A methionine, its flexible hydrophobic side chain reaching out from a helix, marks the site on this phage gp6-like head-tail connector protein. The binder is a nanobody, with three loops (CDR1, CDR2 and CDR3) on a supporting framework.

Target sequence: MDIIALALPLVKARLNRLAGDTTLDGYLESRLRGVQQEMERTGIVLNAESPDDLMLLVDLTVWEYGNRDKAAGVPDWLRLRRRERWLHREEGTP

Starting nanobody: QVQLQESGGGLVQAGGSLRLSCAASGSIFPLETAGWYRQAPGKQREFVAISYGDITLPAGSVKGRFTISRDNAKNTVYLQMNSLEPEDTAVYYCNVMDYKKSYWGQGTQVTVSA

Computed backbone of the complex, before any changes:
């Protein structure tokens, strides 16, 4: 299953949007892909079958949405989760 | 340290039902996310169902047959598995997450005979 398809309803739930409200679906999918791409540029390839990877993508996207008009950096707890994943980025290689 | 104890697995005939339970104990924060994953022999671990906030999301292959639920007061996650098929045979793993980290159970075997 596509990790974006799994993440979208979880992002919507965090933003208090009803499942049937599709108003932001295209925008949120675009932001999810953007966050995924940024991590891929640094060598992180997210695994849809990893709950840690799924929730990292969800949490980063939710934070980005809530802070899209601010100069704030990613919170430490979330930055450290991404850094830890980056340190193990090569363990997912076949 | 959080420990997860899965139970409810076993041998069942095709068409049967099982209810898996996963009880979390130890020093835990309120559960944000809970889920079930499974691994069949010779296959990669795959997503079965996840519960997050007030939504649930089953995998397409089990939609309509499996239902995830949880009881936050007991820190327990359930998987009701109905209309079981031989292809559902796997070790089922519980996963829970608080805001800090995720935890995995040791797995419970589910075997569905034809």
């Amino acid at each position: 299953m596509d990790i974006i398809a799994l993440a979208l309803p979880l992002v919507k739930a965090r933003l208090n949007r009803l499942a049937g409200d599709t108003t932001l679906d295209g925008y949120l999918e675009s932001r999810l892909r953007g966050v995924q791409q940024e991590m891929e540029r640094t060598g992180i390839v997210l695994n849809a079958e990893s709950p840690d990877d799924l929730m990292l993508l969800v949490d980063l996207t939710v934070w980005e949405y809530g802070n899209r008009d601010k100069a704030a950096g990613v919170p430490d707890w979330l930055r450290l989760r991404r850094r830890e994943r980056w340190l193990h980025r090569e363990e997912g290689t076949p | 340290q959080v420990q997860l104890q899965e139970s409810g697995g076993g041998l069942v005939q095709a068409g049967g039902s099982l209810r898996l339970s996963c009880a979390a104990s130890g020093s835990i924060f309120p559960l944000e996310t809970a889920g079930w994953y499974r691994q069949a022999p010779g296959k990669q671990r795959e997503f079965v169902a996840i519960s997050y906030g007030d939504i649930t999301l089953p995998a397409g292959s089990v939609k309509g047959r499996f239902t995830i639920s949880r009881d936050n007061a007991k820190n327990t996650v359930y998987l009701q598995m109905n209309s079981l098929e031989p292809e559902d045979t796997a070790v089922y793993y519980c996963n829970v997450m608080d805001y800090k980290k995720s935890y995995w159970g040791q797995g419970t075997q589910v075997t569905v005979s034809a």

Every structure and outcome here is a computed prediction, untested by experiment. Residues are numbered sequentially along each chain, with no antibody scheme. Each mutant is made from the baseline, the best design so far, and compared with it. Substitutions are always in the nanobody.

## Mutant 1

Y52→E and I55→A both alter CDR2. Y52 lies against the target's L10, R14 and M55 and hydrogen-bonds to R14, while I55 covers the target's P9, L10 and A13. Can a negative charge near an arginine make up for two smaller side chains?

Predicted affinity decreases, and no reliable binding pose emerges. Glutamate could pair with R14 in principle, but the lost hydrophobic surface may matter more. Neither substitution is tested alone.

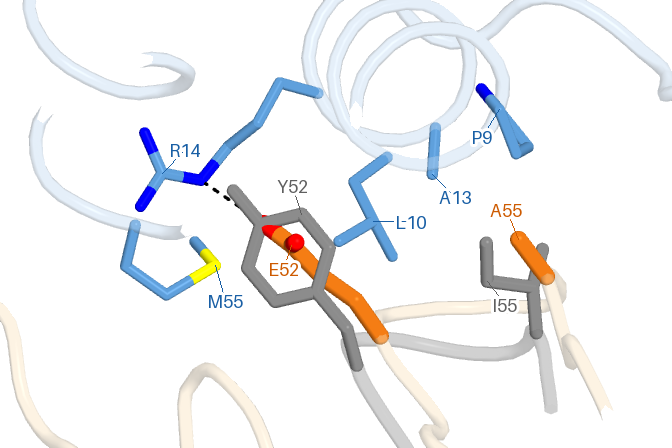
Y52→E and I55→A near the target's P9, L10, A13, R14 and M55, with old side chains gray, new ones orange and target residues blue. Each close-up shows one of several predicted models, with close polar atoms joined by dashes; the text counts only contacts that most of the models share.

## Mutant 2

L57→W enlarges a CDR2 residue resting on the target's L6 and P9. S102→R replaces a CDR3 serine that hydrogen-bonds to the target's D52. Is there room for more bulk and a salt bridge?

The pair lowers predicted affinity and leaves the binding position uncertain. Either large side chain could be crowding its neighbours.

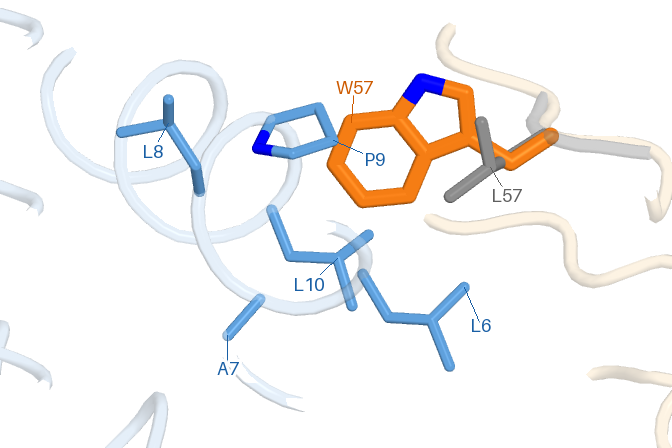
L57→W, overlaid on the baseline pose, beside the target's L6, P9 and L10.

## Mutant 3

T33→V changes a CDR1 residue touching the target's M55. Y52→F removes the hydroxyl from the tyrosine bonded to the target's R14, and L57→K puts a charge where leucine meets the target's L6 and P9. How does this reshuffling of polarity fare?

Modelled affinity falls, with no dependable pose. A lost hydrogen bond and a lysine against a nonpolar patch are both plausible causes.

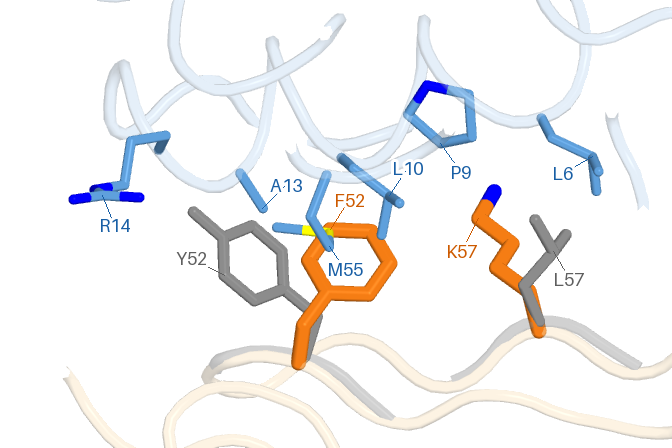
Y52→F and L57→K, overlaid on the baseline pose, near the target's L6, P9, L10, R14 and M55.

## Mutant 4

In CDR2, I50→T and I55→M replace isoleucines that touch the target's L10, with I55 also reaching P9 and A13. In CDR3, Y99→L replaces a ring that grazes the target's W77 and R81. Does the interface accept these new shapes?

Predicted affinity decreases, and the complex cannot be placed with confidence. A smaller, polar threonine may cover L10 less well, though any of the three could contribute.

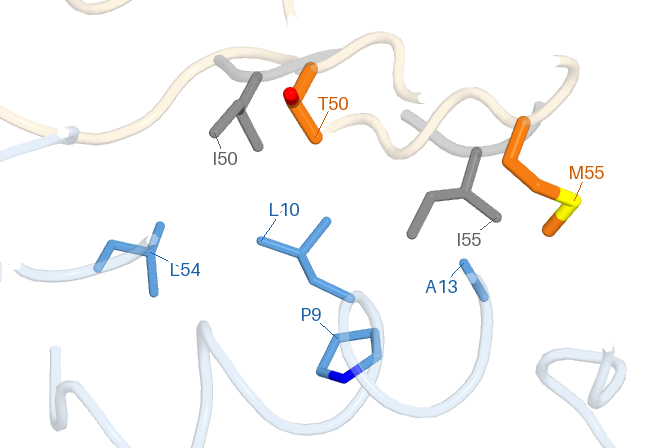
I55→M and I50→T beside the target's P9, L10, A13 and L54.

## Mutant 5

N95→K lengthens a residue at the base of CDR3 that sits against the target's P51, next to the acidic D52. What does a positive charge do here?

This one substitution reduces predicted affinity and leaves no trustworthy pose. The nanobody's Y37, M97 and W104 also gather around P51, so a long, charged side chain probably fits poorly among them.

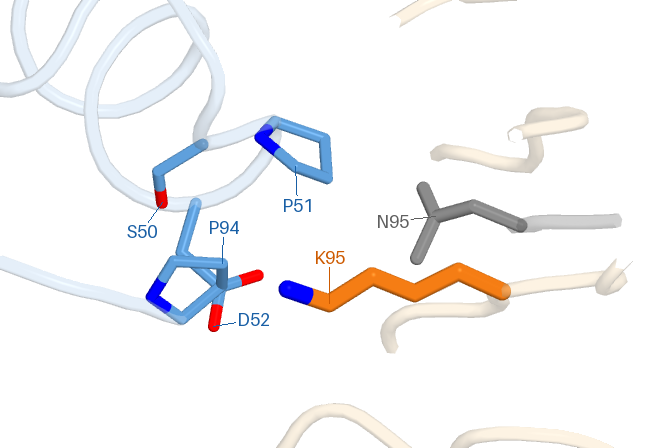
N95→K near the target's S50, P51, D52 and P94.

## Mutant 6

S102→A removes only the hydroxyl that hydrogen-bonds to the target's D52. Does so small a group matter?

Predicted affinity decreases, and the pose becomes uncertain. With nothing else changed, the likeliest explanation is that the serine's bond helps hold CDR3 against the target.

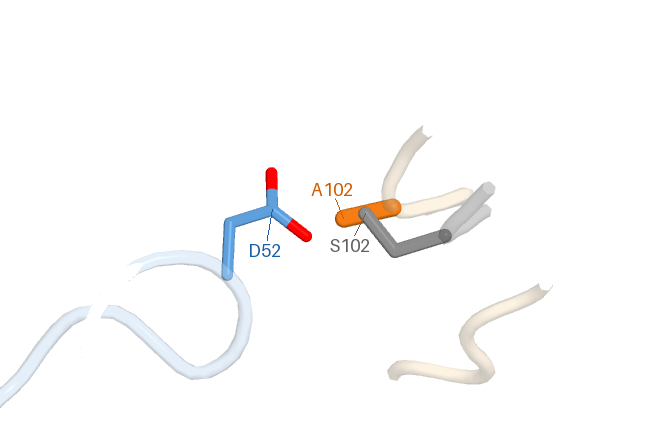
S102→A, overlaid on the baseline pose, beside the target's D52.

## Mutant 7

P58→Y in CDR2 and K100→H in CDR3 replace residues with no lasting hold on the target. Can such positions influence binding?

Predicted affinity increases, and this mutant becomes the baseline. Neither new side chain makes a steady contact, although the framework's F47 now touches the target's M1. The loops may settle differently, but the contacts do not reveal which substitution helps.

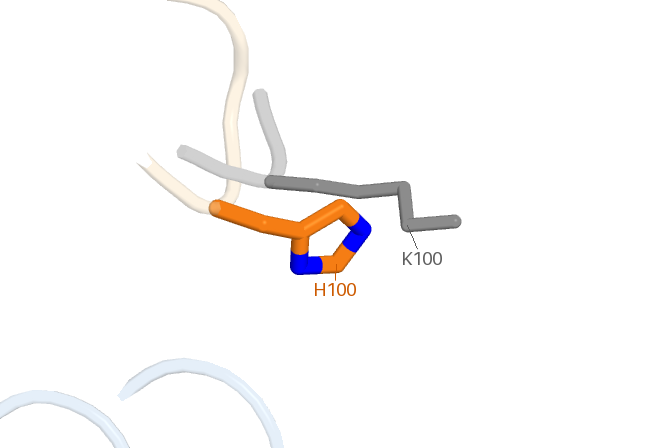
K100→H, with no target residue close enough to be drawn.

## Mutant 8

N95→L puts a hydrophobic side chain where asparagine meets the target's P51. S102→K swaps the serine bonded to the target's D52 for a lysine. Do these chemical pairings suit the site?

Predicted affinity drops sharply, and no convincing pose remains. Leucine beside proline and lysine beside aspartate are reasonable matches in general, but this spot seems to need the size and geometry of the original small polar residues.

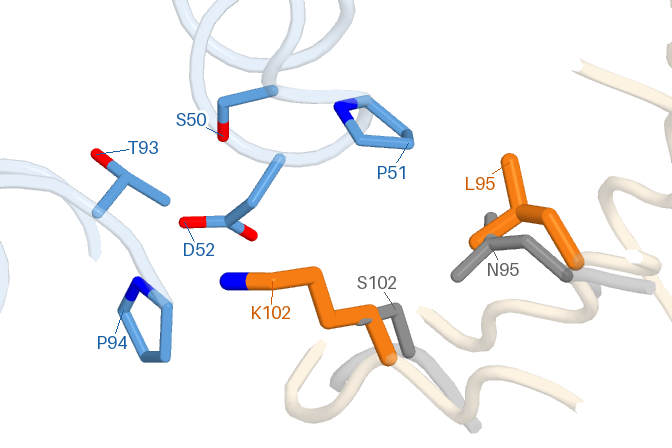
S102→K and N95→L near the target's S50, P51, D52 and P94.

## Mutant 9

Y52→Q replaces the ring lying across the target's L10, R14 and M55. M97→N shortens a CDR3 residue touching the target's P51, D52 and M55. Can amides do the same work?

The result is a decrease in predicted affinity. Q52 still touches L10 and R14, keeps the hydrogen bond to R14 and adds one to the backbone of L10, but it loses M55. N97 retains only M55. The extra bond apparently cannot repay the packing lost across the two positions.

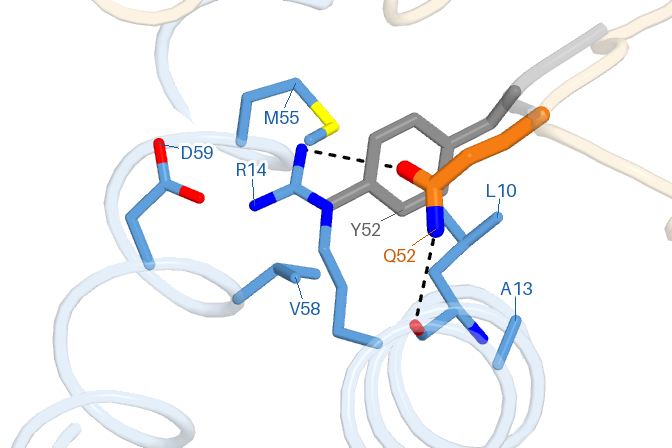
Y52→Q among the target's L10, A13, R14 and M55.

## Mutant 10

G53→L adds a side chain to a CDR2 position with no stable target contact. What happens when a flexible glycine gives way to leucine?

Predicted affinity increases greatly, and L53 joins the baseline. It settles against the target's A13 and R14. Alanine and the hydrocarbon stem of arginine both offer nonpolar surface, so leucine probably extends the patch begun by its neighbour Y52. As the only substitution, it earns the credit.

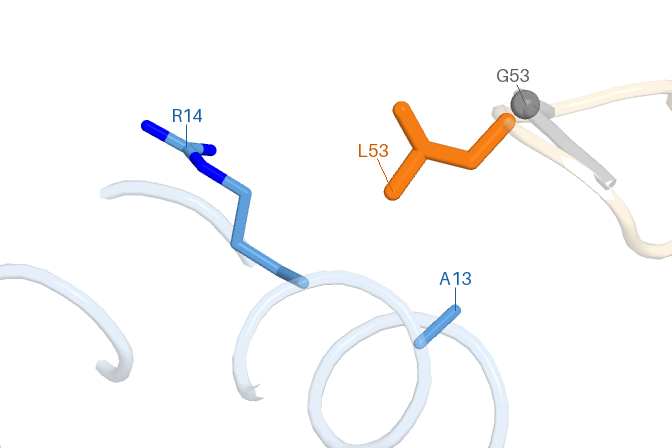
G53→L beside the target's A13 and R14.

## Mutant 11

D54→G removes a CDR2 aspartate that only brushes the target's A13. Is that side chain contributing?

Predicted affinity is essentially unchanged, so the baseline keeps D54. Glycine has no steady contact, which suggests that the light touch is worth little.

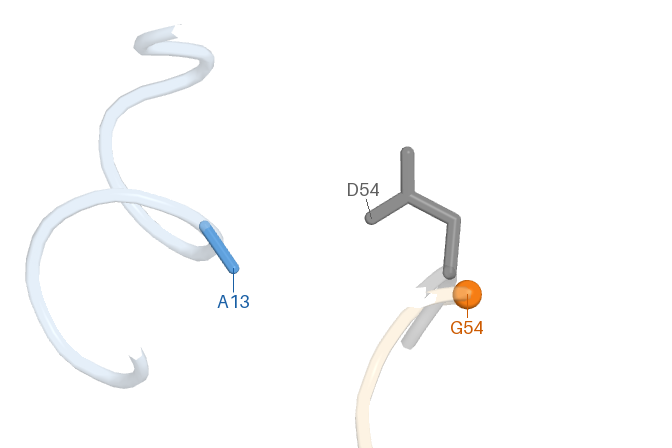
D54→G near the target's A13.

## Mutant 12

T33→S trims a methyl group from the CDR1 residue lying against the target's M55. How much rests on that methyl?

Predicted affinity holds about level, and T33 stays. Serine only skims M55, but the nanobody's Y52 and M97 may cover the methionine well enough already.

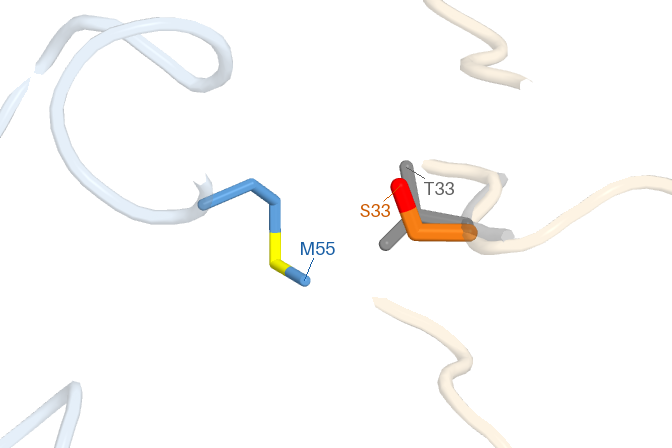
T33→S beside the target's M55.

## Mutant 13

I55→A shrinks the residue over the target's P9, L10 and A13. L57→V shortens one that by now touches the target's L6, P9 and L10. K101→I replaces a CDR3 lysine with no steady contact. What comes of two trims and one less charge?

Predicted affinity increases, and all three enter the baseline. A55 merely grazes its former partners, V57 keeps L6 and P9, and I101 stays out of steady contact. The nanobody's I50 regains its packing against L10. Smaller side chains may let CDR2 seat better with L53 present, though no substitution is isolated. Mutant 1 also carries I55→A, which casts some suspicion on Y52→E for that earlier loss.

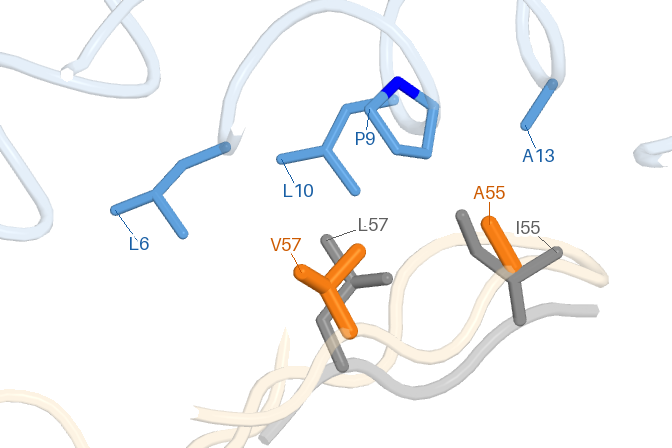
L57→V and I55→A along the target's L6, P9, L10 and A13.

## Mutant 14

T56→L in CDR2 and D98→I in CDR3 replace polar residues that make no regular contact with the target. Does added hydrophobicity count here?

There is no appreciable shift in predicted affinity, and neither is kept. Neither new side chain engages the target, so they presumably bury little at the interface.

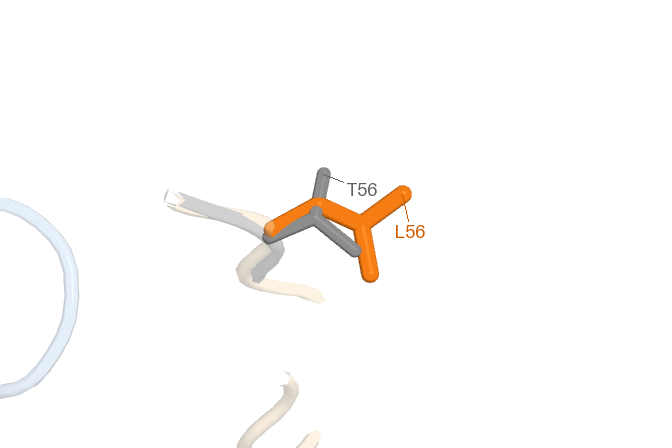
T56→L, with no target residue near enough to be shown.

## Mutant 15

P30→G and T33→P remove one proline from CDR1 and introduce another. P30 has no persistent contact, while T33 touches the target's M55. Is the interface sensitive to this loop's stiffness?

Modelled affinity stays about the same, and the baseline stands. P33 still rests on M55, and G30 finds no lasting partner. CDR1 appears fairly tolerant.

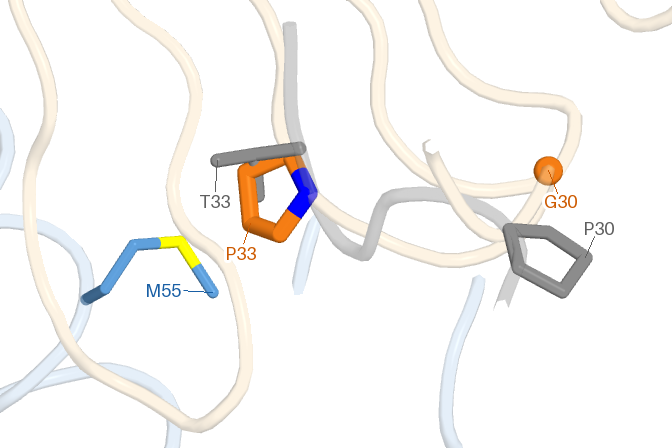
T33→P and P30→G, with the target's M55.

## Mutant 16

D54→E lengthens the acid that brushes the target's A13, and S102→N enlarges the residue bonded to the target's D52. Are these mild exchanges interchangeable with the originals?

Predicted affinity decreases. E54 still just grazes A13, while N102 keeps the hydrogen bond and also presses against D52, so the contacts do not explain the loss. Position 102 is the likelier cause, given its other replacements, but E54 cannot be excluded.

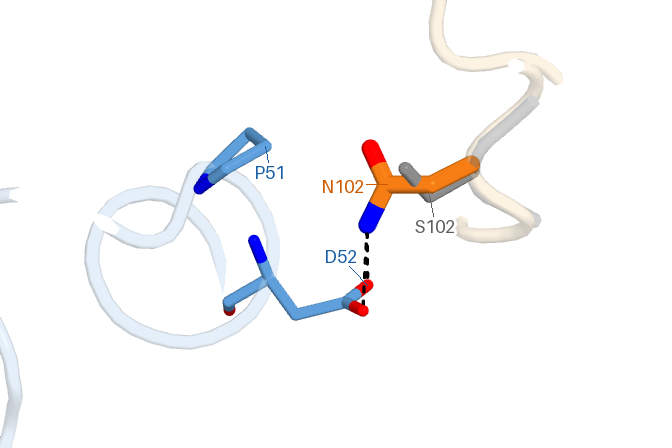
S102→N beside the target's P51 and D52.

## Mutant 17

D54→G removes the aspartate skimming the target's A13, and Y99→R replaces a CDR3 tyrosine that now has no steady contact. Does a more positive nanobody behave differently?

Predicted affinity hardly moves, and the baseline is retained. Neither G54 nor R99 holds on to the target, so charge at these positions seems to matter little.

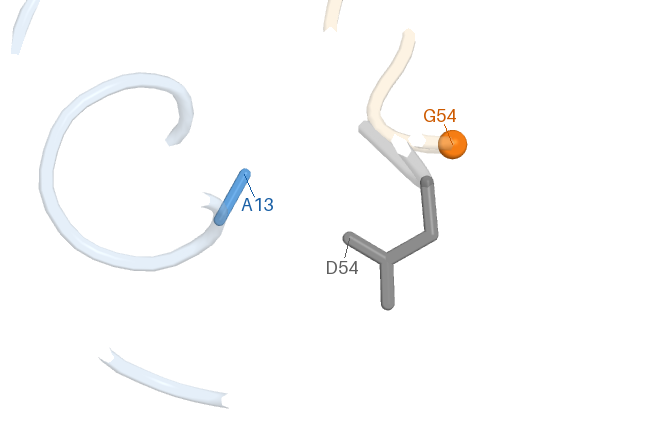
D54→G next to the target's A13.

## Mutant 18

T56→L is made alone, at a CDR2 position without a lasting target contact. What does it do without D98→I?

Predicted affinity remains much as before, and T56 is kept. Leucine again finds no partner, probably because this side chain faces away from the site.

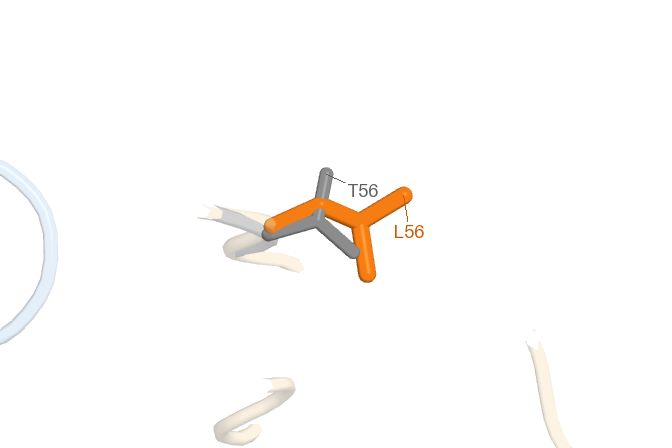
T56→L on its own, with no target residue within drawing range.

## What the predictions favor

The best design is mutant 13, carrying G53→L, I55→A, L57→V, P58→Y, K100→H and K101→I. Its predicted affinity is far above that of the start, and its interface is modelled with confidence.

Final nanobody: QVQLQESGGGLVQAGGSLRLSCAASGSIFPLETAGWYRQAPGKQREFVAISYLDATVYAGSVKGRFTISRDNAKNTVYLQMNSLEPEDTAVYYCNVMDYHISYWGQGTQVTVSA

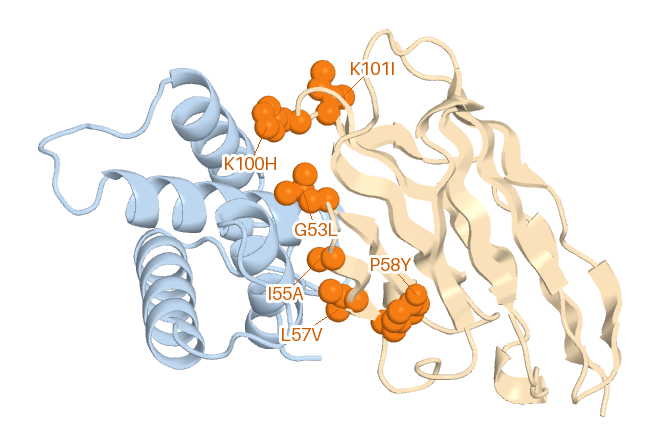
The whole final complex, with the target pale blue, the nanobody pale orange and the side chains that differ from the start as orange spheres.

Along the target's helix from L6 to R14, the predictions favor well-fitted hydrophobic cover. The nanobody's F47 and V57 meet L6, I50 meets L10, and Y52 spans L10, R14 and M55 while hydrogen-bonding to R14. Leucine at 53, against A13 and R14, is the clearest single gain. Small side chains suffice at 55 and 57.

Around the target's P51, D52 and M55, they favor the original residues: the nanobody's Y37, N95 and W104 against P51, M97 against M55, and serine at 102 bonded to D52. At the edges, F47 hydrogen-bonds through the backbone to the target's E49, and Q44 bonds to the backbone of its P94. In the final model H100 also lies against the target's W77 and R81 and hydrogen-bonds to R81, contacts absent when it is first introduced.

The predictions argue against lysine at 95 and against losing the hydroxyl at 102. Judging only from combined substitutions, they also discourage larger residues at 102, bulk or charge at 57, and replacing Y52 or M97. Positions 30, 33, 54, 56, 98 and 99 tolerate some change but show no gain. Added hydrophobic bulk looks most useful where it reaches open target surface.